How does an antibody hold a surface where oily side chains lie among charged ones? Burying the first is generally favorable, while burying the second without a partner is costly. That is the problem posed by this site on a DUF6894 domain-containing protein from Mesorhizobium sp., which spans helix, strand and loop.

Target sequence: MRFFFDLVQDGVLSADDTGLDFGTAEAAKAEAARTVLEVAADLFHNPFRSLAIQLRDPSGRMIHIAELRFYARDMP

Starting antibody Fv: VH: QVQLVQSGSEVKKPGASVTVSCKASGYTVPDALSHWVRQAPGQGLEWIGWILEYWGITNYGQKFEDRVSMTRETSISTAYMELRSLRSDDTAVYYCLTTWRRYGELFEYWGQGTLVTVSS VL: DIQMTQSPSTLSASVGDRVTITCRASQTVSTRLAWYQQKPGKAPNILIYKASTLQNGVPARFSGGGSGTEFTLTISGLQPDDFATYYCQQYYGKPYTFGQGTKVEIK

Modelled complex:
Amino acid sequence: MRFFFDLVQDGVLSADDTGLDFGTAEAAKAEAARTVLEVAADLFHNPFRSLAIQLRDPSGRMIHIAELRFYARDMP
Amino acid sequence: QVQLVQSGSEVKKPGASVTVSCKASGYTVPDALSHWVRQAPGQGLEWIGWILEYWGITNYGQKFEDRVSMTRETSISTAYMELRSLRSDDTAVYYCLTTWRRYGELFEYWGQGTLVTVSS
Amino acid sequence: DIQMTQSPSTLSASVGDRVTITCRASQTVSTRLAWYQQKPGKAPNILIYKASTLQNGVPARFSGGGSGTEFTLTISGLQPDDFATYYCQQYYGKPYTFGQGTKVEIK
């Protein structure tokens, strides 16, 4: 089954038009979690407050969201 | 196993453009970074930039930002690097490489390199 | 740009020797430092990343150390296959930059 990994960075969507095949939806969801963590590490030069993978199934339906939020501030 | 196969060597004149392709075979993941690195004859290594191929998100070295474009054609698992306004000091072997991490383990695969010669 | 300076530029050694290559960064790169090996006509191979983490499949005689601005690559018990050029690379700041290289030659 082919699943699509749409990336949302601070509300800006970048659609996945490639997709990746998995035997189960559970495997695809696990991959979405790993993907969002690794992309976050690569984007540290362009800070974000929110980063998500929105997982779509072959029918185009969003079935899962893996989201990270980052907050940082100076202490007075 | 990932295998990266690059396009063949090129000879160009100053002021021209070159595009080097990098075709991947084997398993990869959406967060894989595709980097481009060059090496002038007898010199060290120079990083040019990376692309997240699944989304077309790029990050270029400042030296190249006005002259480089990195793109991809996902249906054929191929990344492209275009370098414009070539100068003689752009003569180098150009490498593509793909990297990702899973559970602390690094995966890194290099193409064979593409010689680009810029001569008048 | 973060400048990476390796020493020595060239190192002569014999099989079985312990060799150490030093890499110094012009500003902190934390532990975001990799070491590469390159043989003539070949693409580089990563040996170490995150300053001290050995890449899977790399022999245990290779080790890395340091953080911040000073880093080392050590080869304990040099083998014939280890005569090559070695590069450090920082991936802390854009652009990612390499040291100028250290050539390890047979004595």
């Amino acid at each position: 089954m082919r699943f699509f990994f749409d990336l949302v960075q601070d509300g800006v969507l970048s659609a996945d038009d490639t997709g990746l095949d998995f035997g189960t939806a559970e495997a695809a969801k696990a991959e979405a979690a790993r993907t969002v963590l690794e992309v976050a590490a690569d984007l540290f030069h362009n800070p974000f407050r929110s980063l998500a993978i929105q997982l779509r199934d072959p029918s185009g339906r969003m079935i899962h969201i893996a989201e990270l939020r980052f907050y940082a501030r100076d202490m007075p | 196993q990932v295998q990266l196969v690059q396009s063949g060597s090129e000879v160009k004149k100053p002021g021209a453009s070159v595009t080097v392709s990098c075709k991947a075979s084997g398993y990869t993941v959406p967060d894989a970074l595709s980097h481009w690195v060059r090496q002038a004859p007898g010199q060290g290594l120079e990083w040019i930039g990376w692309i997240l191929e699944y989304w077309g998100i790029t990050n270029y070295g400042q030296k190249f930002e006005d002259r480089v474009s990195m793109t991809r054609e996902t249906s054929i698992s191929t990344a492209y690097m275009e370098l414009r306004s070539l100068r003689s000091d752009d003569t180098a072997v150009y490498y593509c490489l793909t990297t990702w991490r899973r559970y602390g383990e690094l995966f890194e695969y290099w193409g064979q390199g593409t010689l680009v010669t810029v001569s008048s | 740009d973060i400048q990476m300076t390796q020493s020595p530029s060239t190192l002569s050694a014999s099989v079985g020797d312990r060799v150490t290559i030093t890499c110094r960064a012009s500003q902190t790169v934390s532990t975001r430092l990799a070491w590469y090996q390159q043989k003539p006509g070949k693409a580089p191979n990563i040996l170490i990343y995150k300053a001290s983490t050995l890449q899977n499949g790399v022999p245990a005689r290779f080790s890395g150390g340091g953080s911040g601005t000073e880093f080392t690559l050590t080869i304990s018990g040099l083998q014939p296959d280890d005569f090559a050029t070695y590069y450090c690379q920082q991936y802390y700041g854009k652009p990612y930059t390499f040291g100028q290289g250290t050539k390890v030659e047979i004595k």

None of these antibodies has been made or assayed; all structures and binding effects are computed predictions. Residues are numbered sequentially along each chain. Each variant is built from, and compared with, the best design so far, called the parent sequence.

## Variant 1

Heavy-chain Leu52 grazes target Val39, heavy-chain Tyr103 packs and hydrogen-bonds with target Arg34, and light-chain Lys94 has no steady contact. What follows from mutating Leu52 to Glu, Tyr103 to Phe and Lys94 to Arg?

The modelled interaction gets much weaker, and no reliable binding pose emerges. Losing the tyrosine hydroxyl or placing a charge beside valine could be responsible, but the mutations cannot be separated.

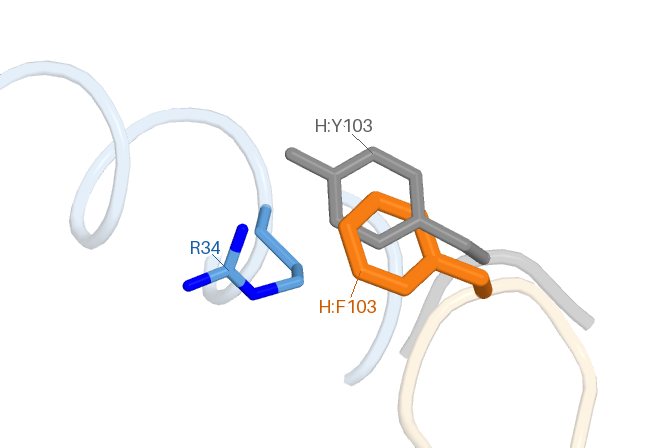
Heavy-chain Tyr103 to Phe beside target Arg34, with the old side chain gray, the new one orange and the target blue. Dashes in these pictures mark polar contacts in a single prediction; the text counts only contacts that most of the models share.

## Variant 2

Heavy-chain Leu33, in CDR-H1, rests against target Asp42. What does Leu33 to Val do?

It weakens the modelled interaction. Valine hardly reaches Asp42, and nearby packing on target Phe5 and Thr35 disappears, although light-chain Lys94 picks up target His45. Leucine's extra length probably helps seat the loop.

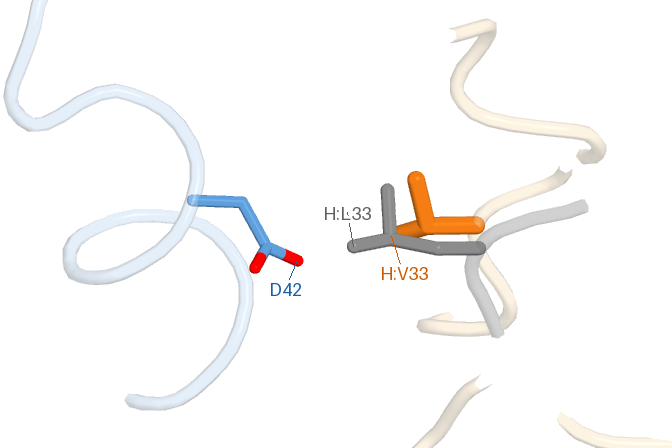
Heavy-chain Leu33 to Val, with target Asp42.

## Variant 3

Heavy-chain Trp55, in CDR-H2, hydrogen-bonds to the backbone of target Phe5 and packs against target Leu7, Ser14, Thr35, Val39 and Ile53. How does Trp55 to Met fare?

The modelled interaction becomes far weaker, leaving the pose uncertain. Methionine is hydrophobic, but it lacks both the broad ring that spans strand and helix residues and the ring NH that donates a hydrogen bond.

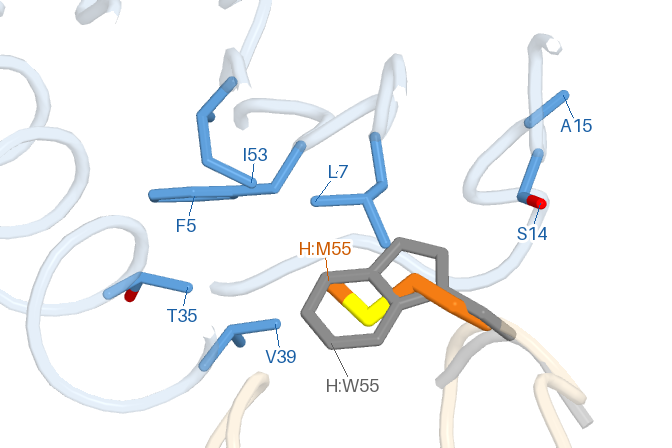
Heavy-chain Trp55 to Met, with target residues including Phe5, Leu7, Val39 and Ile53.

## Variant 4

Heavy-chain Arg101 brushes target Glu38, while light-chain Arg32 and Tyr91 make no lasting contact. What happens with Arg101 to Pro, Arg32 to Asn and Tyr91 to Arg?

Together they greatly weaken the modelled interaction, and the antibody finds no dependable placement. Proline might distort CDR-H3, though the sparse original contacts do not identify a cause.

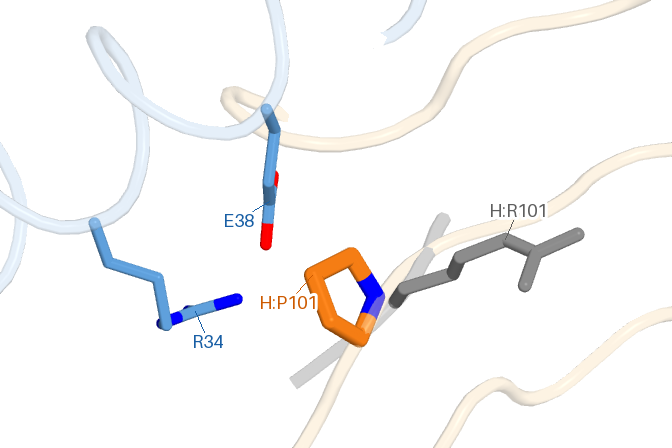
Heavy-chain Arg101 to Pro, with target Arg34 and Glu38.

## Variant 5

Heavy-chain Trp55 bonds to the target's Phe5 backbone and lies in the largely nonpolar patch around Leu7 and Ile53. What about Trp55 to Leu?

The modelled interaction is much weaker, with no convincing pose. Since leucine and methionine both fall short, hydrophobicity alone seems insufficient. Ring size, the hydrogen bond or both may matter.

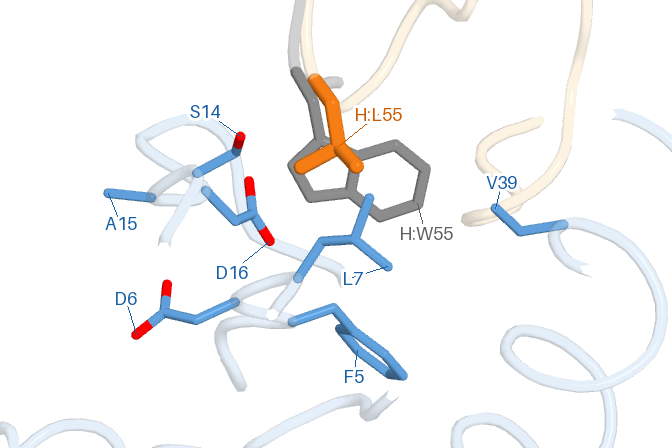
Heavy-chain Trp55 to Leu, overlaid on the parent's pose, with target residues including Phe5, Leu7 and Val39.

## Variant 6

Light-chain Tyr91, in CDR-L3, has no steady target contact. What is the effect of Tyr91 to Arg alone?

The modelled interaction stays about the same. Arginine also makes no stable contact, while small gains and losses occur in the heavy chain. The loss in variant 4 therefore probably involves its other mutations or their combination.

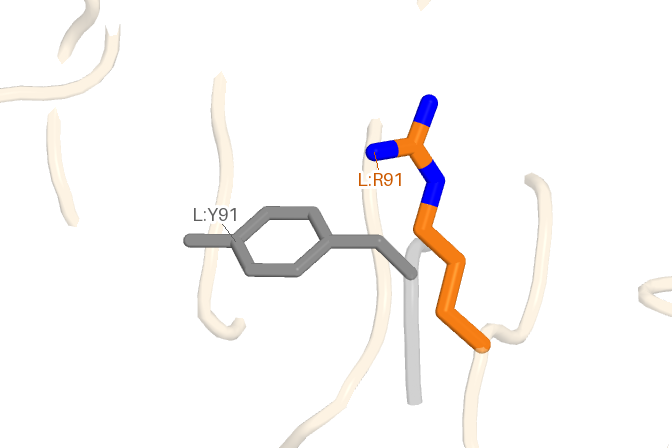
Light-chain Tyr91 to Arg, with no target residue near enough to show.

## Variant 7

Heavy-chain Tyr54, in CDR-H2, packs on target Asp16 and Thr18 and hydrogen-bonds to the backbone of target Gly19. Where does Tyr54 to Gln lead?

There is little change in the modelled interaction. Glutamine gives up Thr18 and Gly19 but packs and hydrogen-bonds with Asp16. Elsewhere, heavy-chain Arg101 gains salt bridges to target Glu38 and Asp42, which may help compensate.

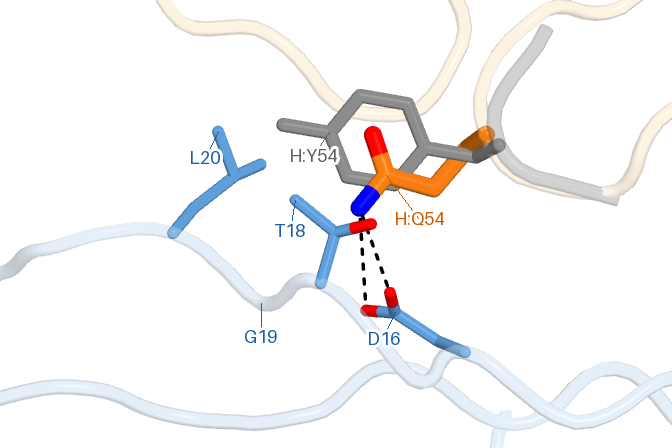
Heavy-chain Tyr54 to Gln, with target Asp16, Thr18, Gly19 and Leu20.

## Variant 8

With heavy-chain Tyr54 still against the target's Asp16, Thr18 and Gly19, what does Tyr54 to Leu bring?

The modelled interaction holds roughly level. Leucine retains only the packing on Asp16. Because polar and nonpolar replacements are both tolerated, neither the ring nor a side-chain hydrogen bond appears essential at this target loop.

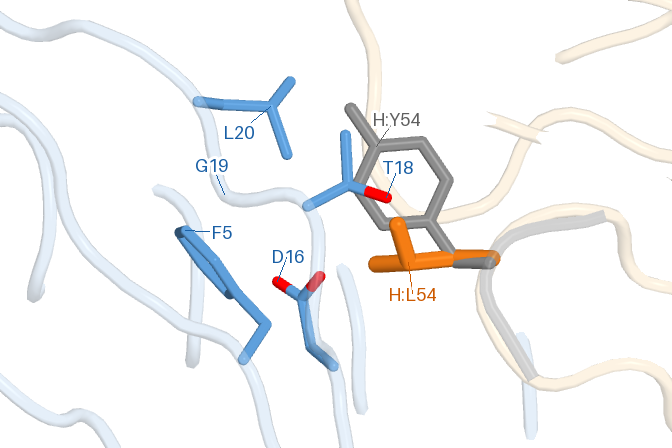
Heavy-chain Tyr54 to Leu, with target Phe5, Asp16, Thr18, Gly19 and Leu20.

## Variant 9

Light-chain Tyr96, in CDR-L3, makes no consistent contact with the target. How does the design respond to Tyr96 to Asp?

The modelled interaction gets weaker. Aspartate makes no steady contact either, so direct contacts do not explain this. The ring may support neighboring antibody loops, or negative charge may be unwelcome near an acidic target.

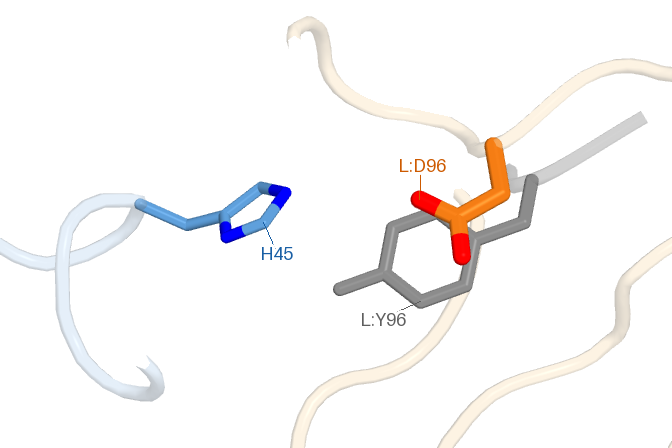
Light-chain Tyr96 to Asp, with target His45.

## Variant 10

Heavy-chain Val29 skims target Glu31, while heavy-chain Glu53 and Trp100 have no steady contacts. What comes of Val29 to Pro, Glu53 to Thr and Trp100 to Phe?

The modelled interaction gets stronger, and this variant becomes the parent sequence. Pro29 only grazes target Glu31 and Arg34, and the other new residues remain out of contact. However, heavy-chain Asp31 now forms a salt bridge with target Arg34, heavy-chain Leu52 packs on target Val39, and heavy-chain Tyr54 hydrogen-bonds to target Asp16. Altered loop shape or reduced negative charge could explain the gain, but no single mutation can be credited.

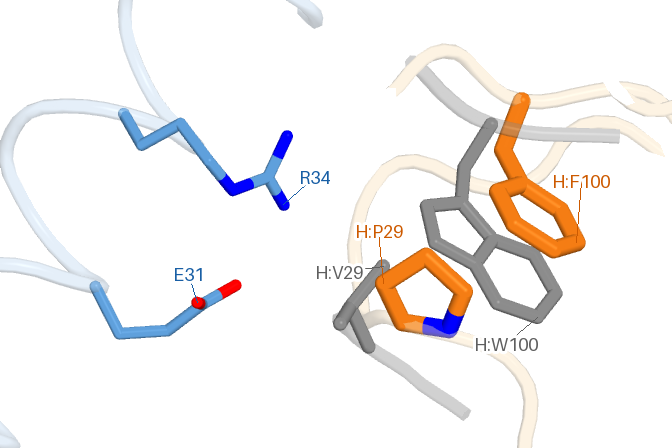
Heavy-chain Val29 to Pro and Trp100 to Phe, with target Glu31 and Arg34.

## Variant 11

In the new parent sequence, light-chain Tyr96 packs and hydrogen-bonds with target His45. What does Tyr96 to Phe do?

It leaves the modelled interaction essentially unchanged, although phenylalanine loses steady contact with His45. Set beside the aspartate result, this suggests that an uncharged ring matters more here than the hydroxyl.

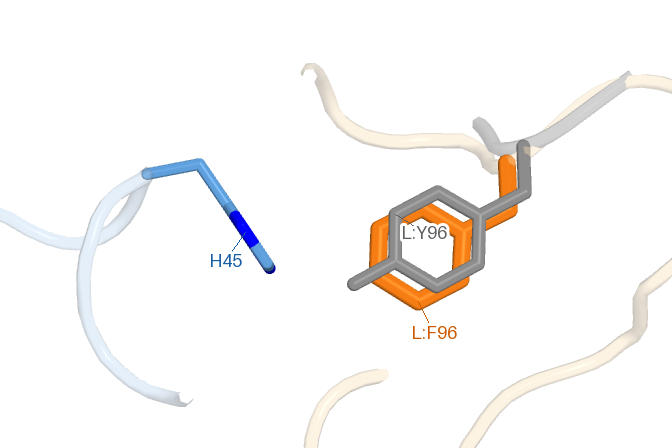
Light-chain Tyr96 to Phe, with target His45.

## Variant 12

Heavy-chain Pro30, in CDR-H1, packs on target Leu20. What is the result of Pro30 to Met?

A stronger modelled interaction makes this the new parent sequence. Methionine keeps Leu20 and also reaches target Phe5, Glu31 and Thr35. Its long, flexible, nonpolar side chain probably fills space between strand and helix that proline leaves open. Farther away, light-chain Arg32 and Tyr92 settle against target Phe44, while heavy-chain Trp55 loses its packing on target Val39.

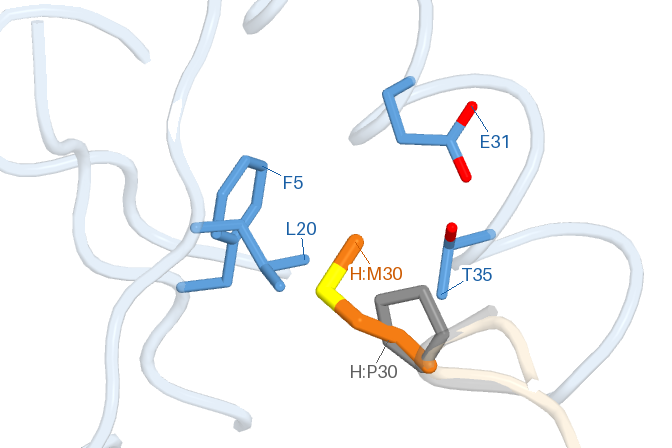
Heavy-chain Pro30 to Met, with target Phe5, Leu20, Glu31 and Thr35.

## Variant 13

Light-chain Gly93, in CDR-L3, only just meets target His45. How does Gly93 to Trp turn out?

The modelled interaction is about as strong as before. Tryptophan packs on His45, but light-chain Tyr96 loses its hold on that residue and light-chain Arg32 leaves target Phe44. The added bulk apparently trades one set of contacts for another.

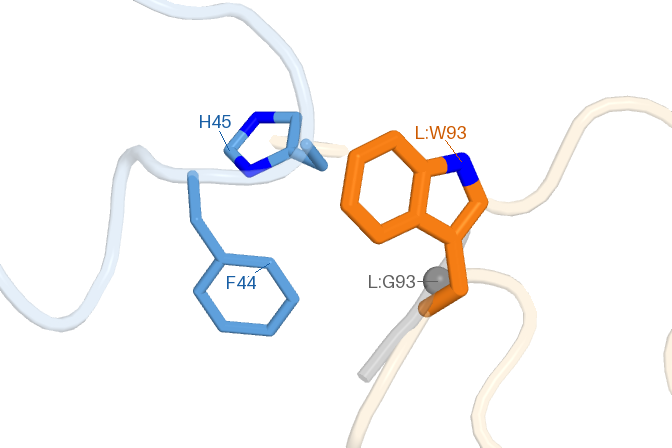
Light-chain Gly93 to Trp, with target Phe44 and His45.

## Variant 14

Heavy-chain Asn59 brushes target His45 and Asn46. In CDR-H3, Arg101 forms a salt bridge with target Asp42, and Arg102 forms one with target Glu31 while packing against the like-charged target Arg34. What follows from heavy-chain Asn59 to Ile, Arg101 to Ile and Arg102 to Asn?

No clear change appears in the modelled interaction. Both salt bridges vanish, Asn102 has no steady partner, and Ile59 merely grazes Asp42. Ile101 packs on target Glu38 and hydrogen-bonds to Arg34 through its own backbone. These contacts and relief of repulsion may offset the losses.

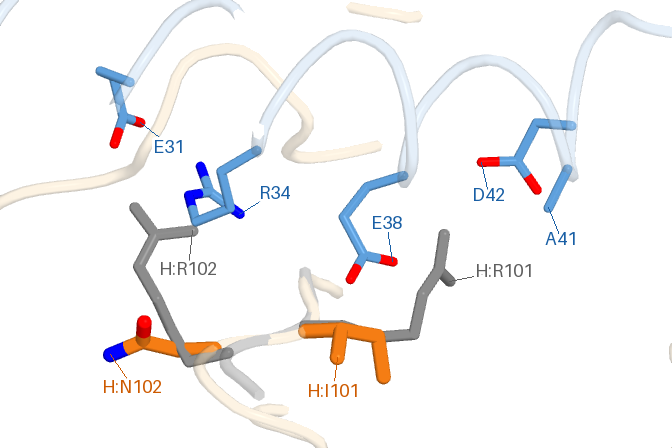
Heavy-chain Arg101 to Ile and Arg102 to Asn, with target Glu31, Arg34, Glu38, Ala41 and Asp42.

## Variant 15

Heavy-chain Pro29 grazes target Arg34. Heavy-chain Asp31 forms a salt bridge with that arginine and packs against the like-charged target Glu38, while heavy-chain Arg102 pairs with target Glu31. What happens with Pro29 to Arg, Asp31 to Leu and Arg102 to Asn?

The modelled interaction weakens sharply. Arg29 pairs with Glu31 but sits close to Arg34's positive charge. Leu31 packs on target Glu31 and Thr35, and Asn102 scarcely meets Arg34. Since Asn102 was tolerated in variant 14, the likelier problem is taking away Arg34's acidic partner while adding a positive neighbor, though no mutation is isolated.

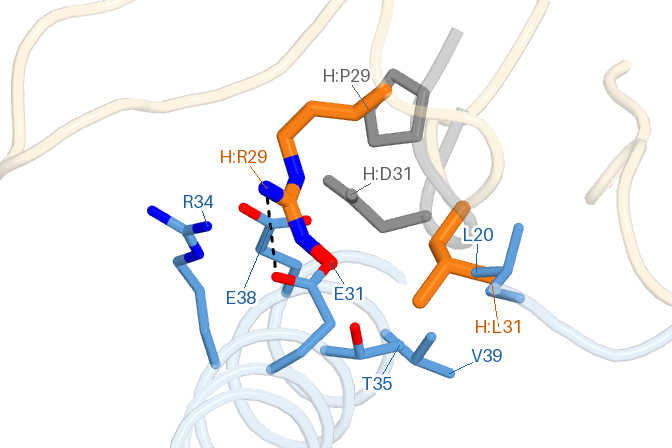
Heavy-chain Asp31 to Leu and Pro29 to Arg, with target residues including Glu31, Arg34, Thr35 and Glu38.

## Variant 16

Heavy-chain Leu52, in CDR-H2, packs on target Val39. What does Leu52 to Phe change?

The modelled interaction gets weaker. Phenylalanine still packs on Val39, and heavy-chain Trp55 regains that contact, so lost packing is no explanation. The larger ring may shift the fit, as heavy-chain Asp31 now lies near the like-charged target Glu31.

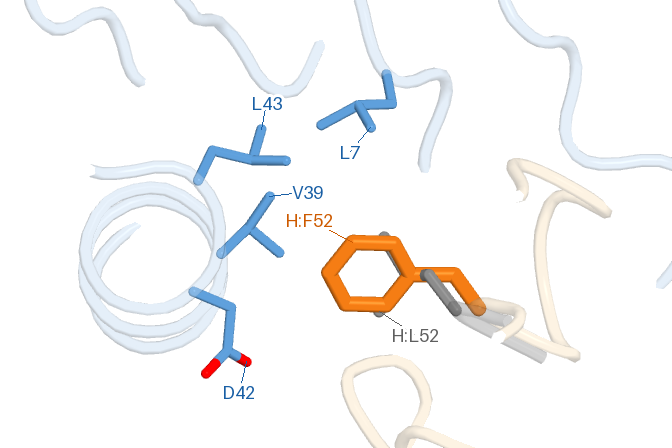
Heavy-chain Leu52 to Phe, with target Leu7, Val39, Asp42 and Leu43.

## Variant 17

Heavy-chain Thr28, in CDR-H1, has no steady target contact. What is the effect of Thr28 to Ile?

The modelled interaction barely moves. Isoleucine also stays clear of the target, so its extra hydrophobic surface presumably has nothing to act on.

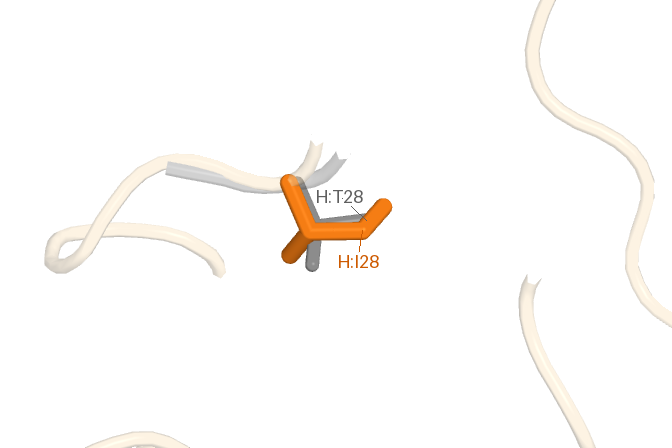
Heavy-chain Thr28 to Ile, with no target residue within drawing range.

## The resulting design

The best design is variant 12, carrying heavy-chain Val29 to Pro, Pro30 to Met, Glu53 to Thr and Trp100 to Phe. Its modelled interaction is far stronger than the starting antibody's, and its interface is confidently predicted.

Final sequence: VH: QVQLVQSGSEVKKPGASVTVSCKASGYTPMDALSHWVRQAPGQGLEWIGWILTYWGITNYGQKFEDRVSMTRETSISTAYMELRSLRSDDTAVYYCLTTFRRYGELFEYWGQGTLVTVSS VL: DIQMTQSPSTLSASVGDRVTITCRASQTVSTRLAWYQQKPGKAPNILIYKASTLQNGVPARFSGGGSGTEFTLTISGLQPDDFATYYCQQYYGKPYTFGQGTKVEIK

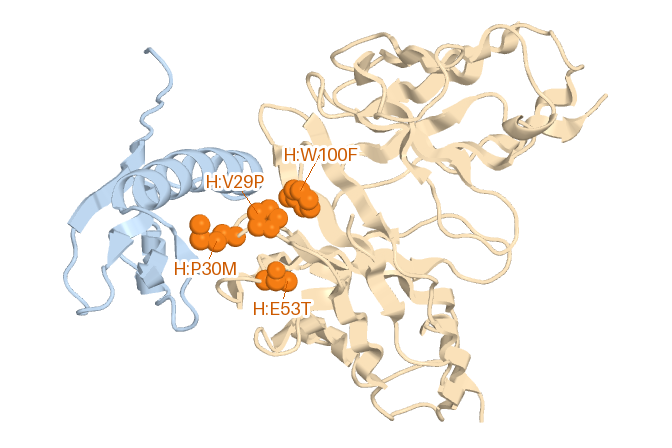
The whole final complex, with the target pale blue, the antibody pale orange and side chains that differ from the start as orange spheres.

## What this target asks of a binder

The predictions favor filling the nonpolar surface between the target's strands and helix. Heavy-chain position 55 calls for tryptophan, which packs on target Leu7 and Ile53 and bonds to the Phe5 backbone; leucine and methionine are poor substitutes. Heavy-chain position 30 benefits from a long, flexible side chain such as methionine, reaching target Phe5, Leu20 and Thr35. Leucine is favored over valine at heavy-chain 33, against target Asp42, and over phenylalanine at heavy-chain 52, against target Val39.

Along the charged helix, the predictions favor keeping heavy-chain Asp31 paired with target Arg34 and avoiding another positive charge beside it, although this evidence comes from combined mutations. The salt bridges of heavy-chain Arg101 and Arg102 appear replaceable when other contacts compensate.

At the edges, heavy-chain 54 accepts varied side chains, and light-chain 96 is better aromatic than acidic. Extra hydrophobic bulk brings no predicted gain where it misses the target or displaces existing contacts.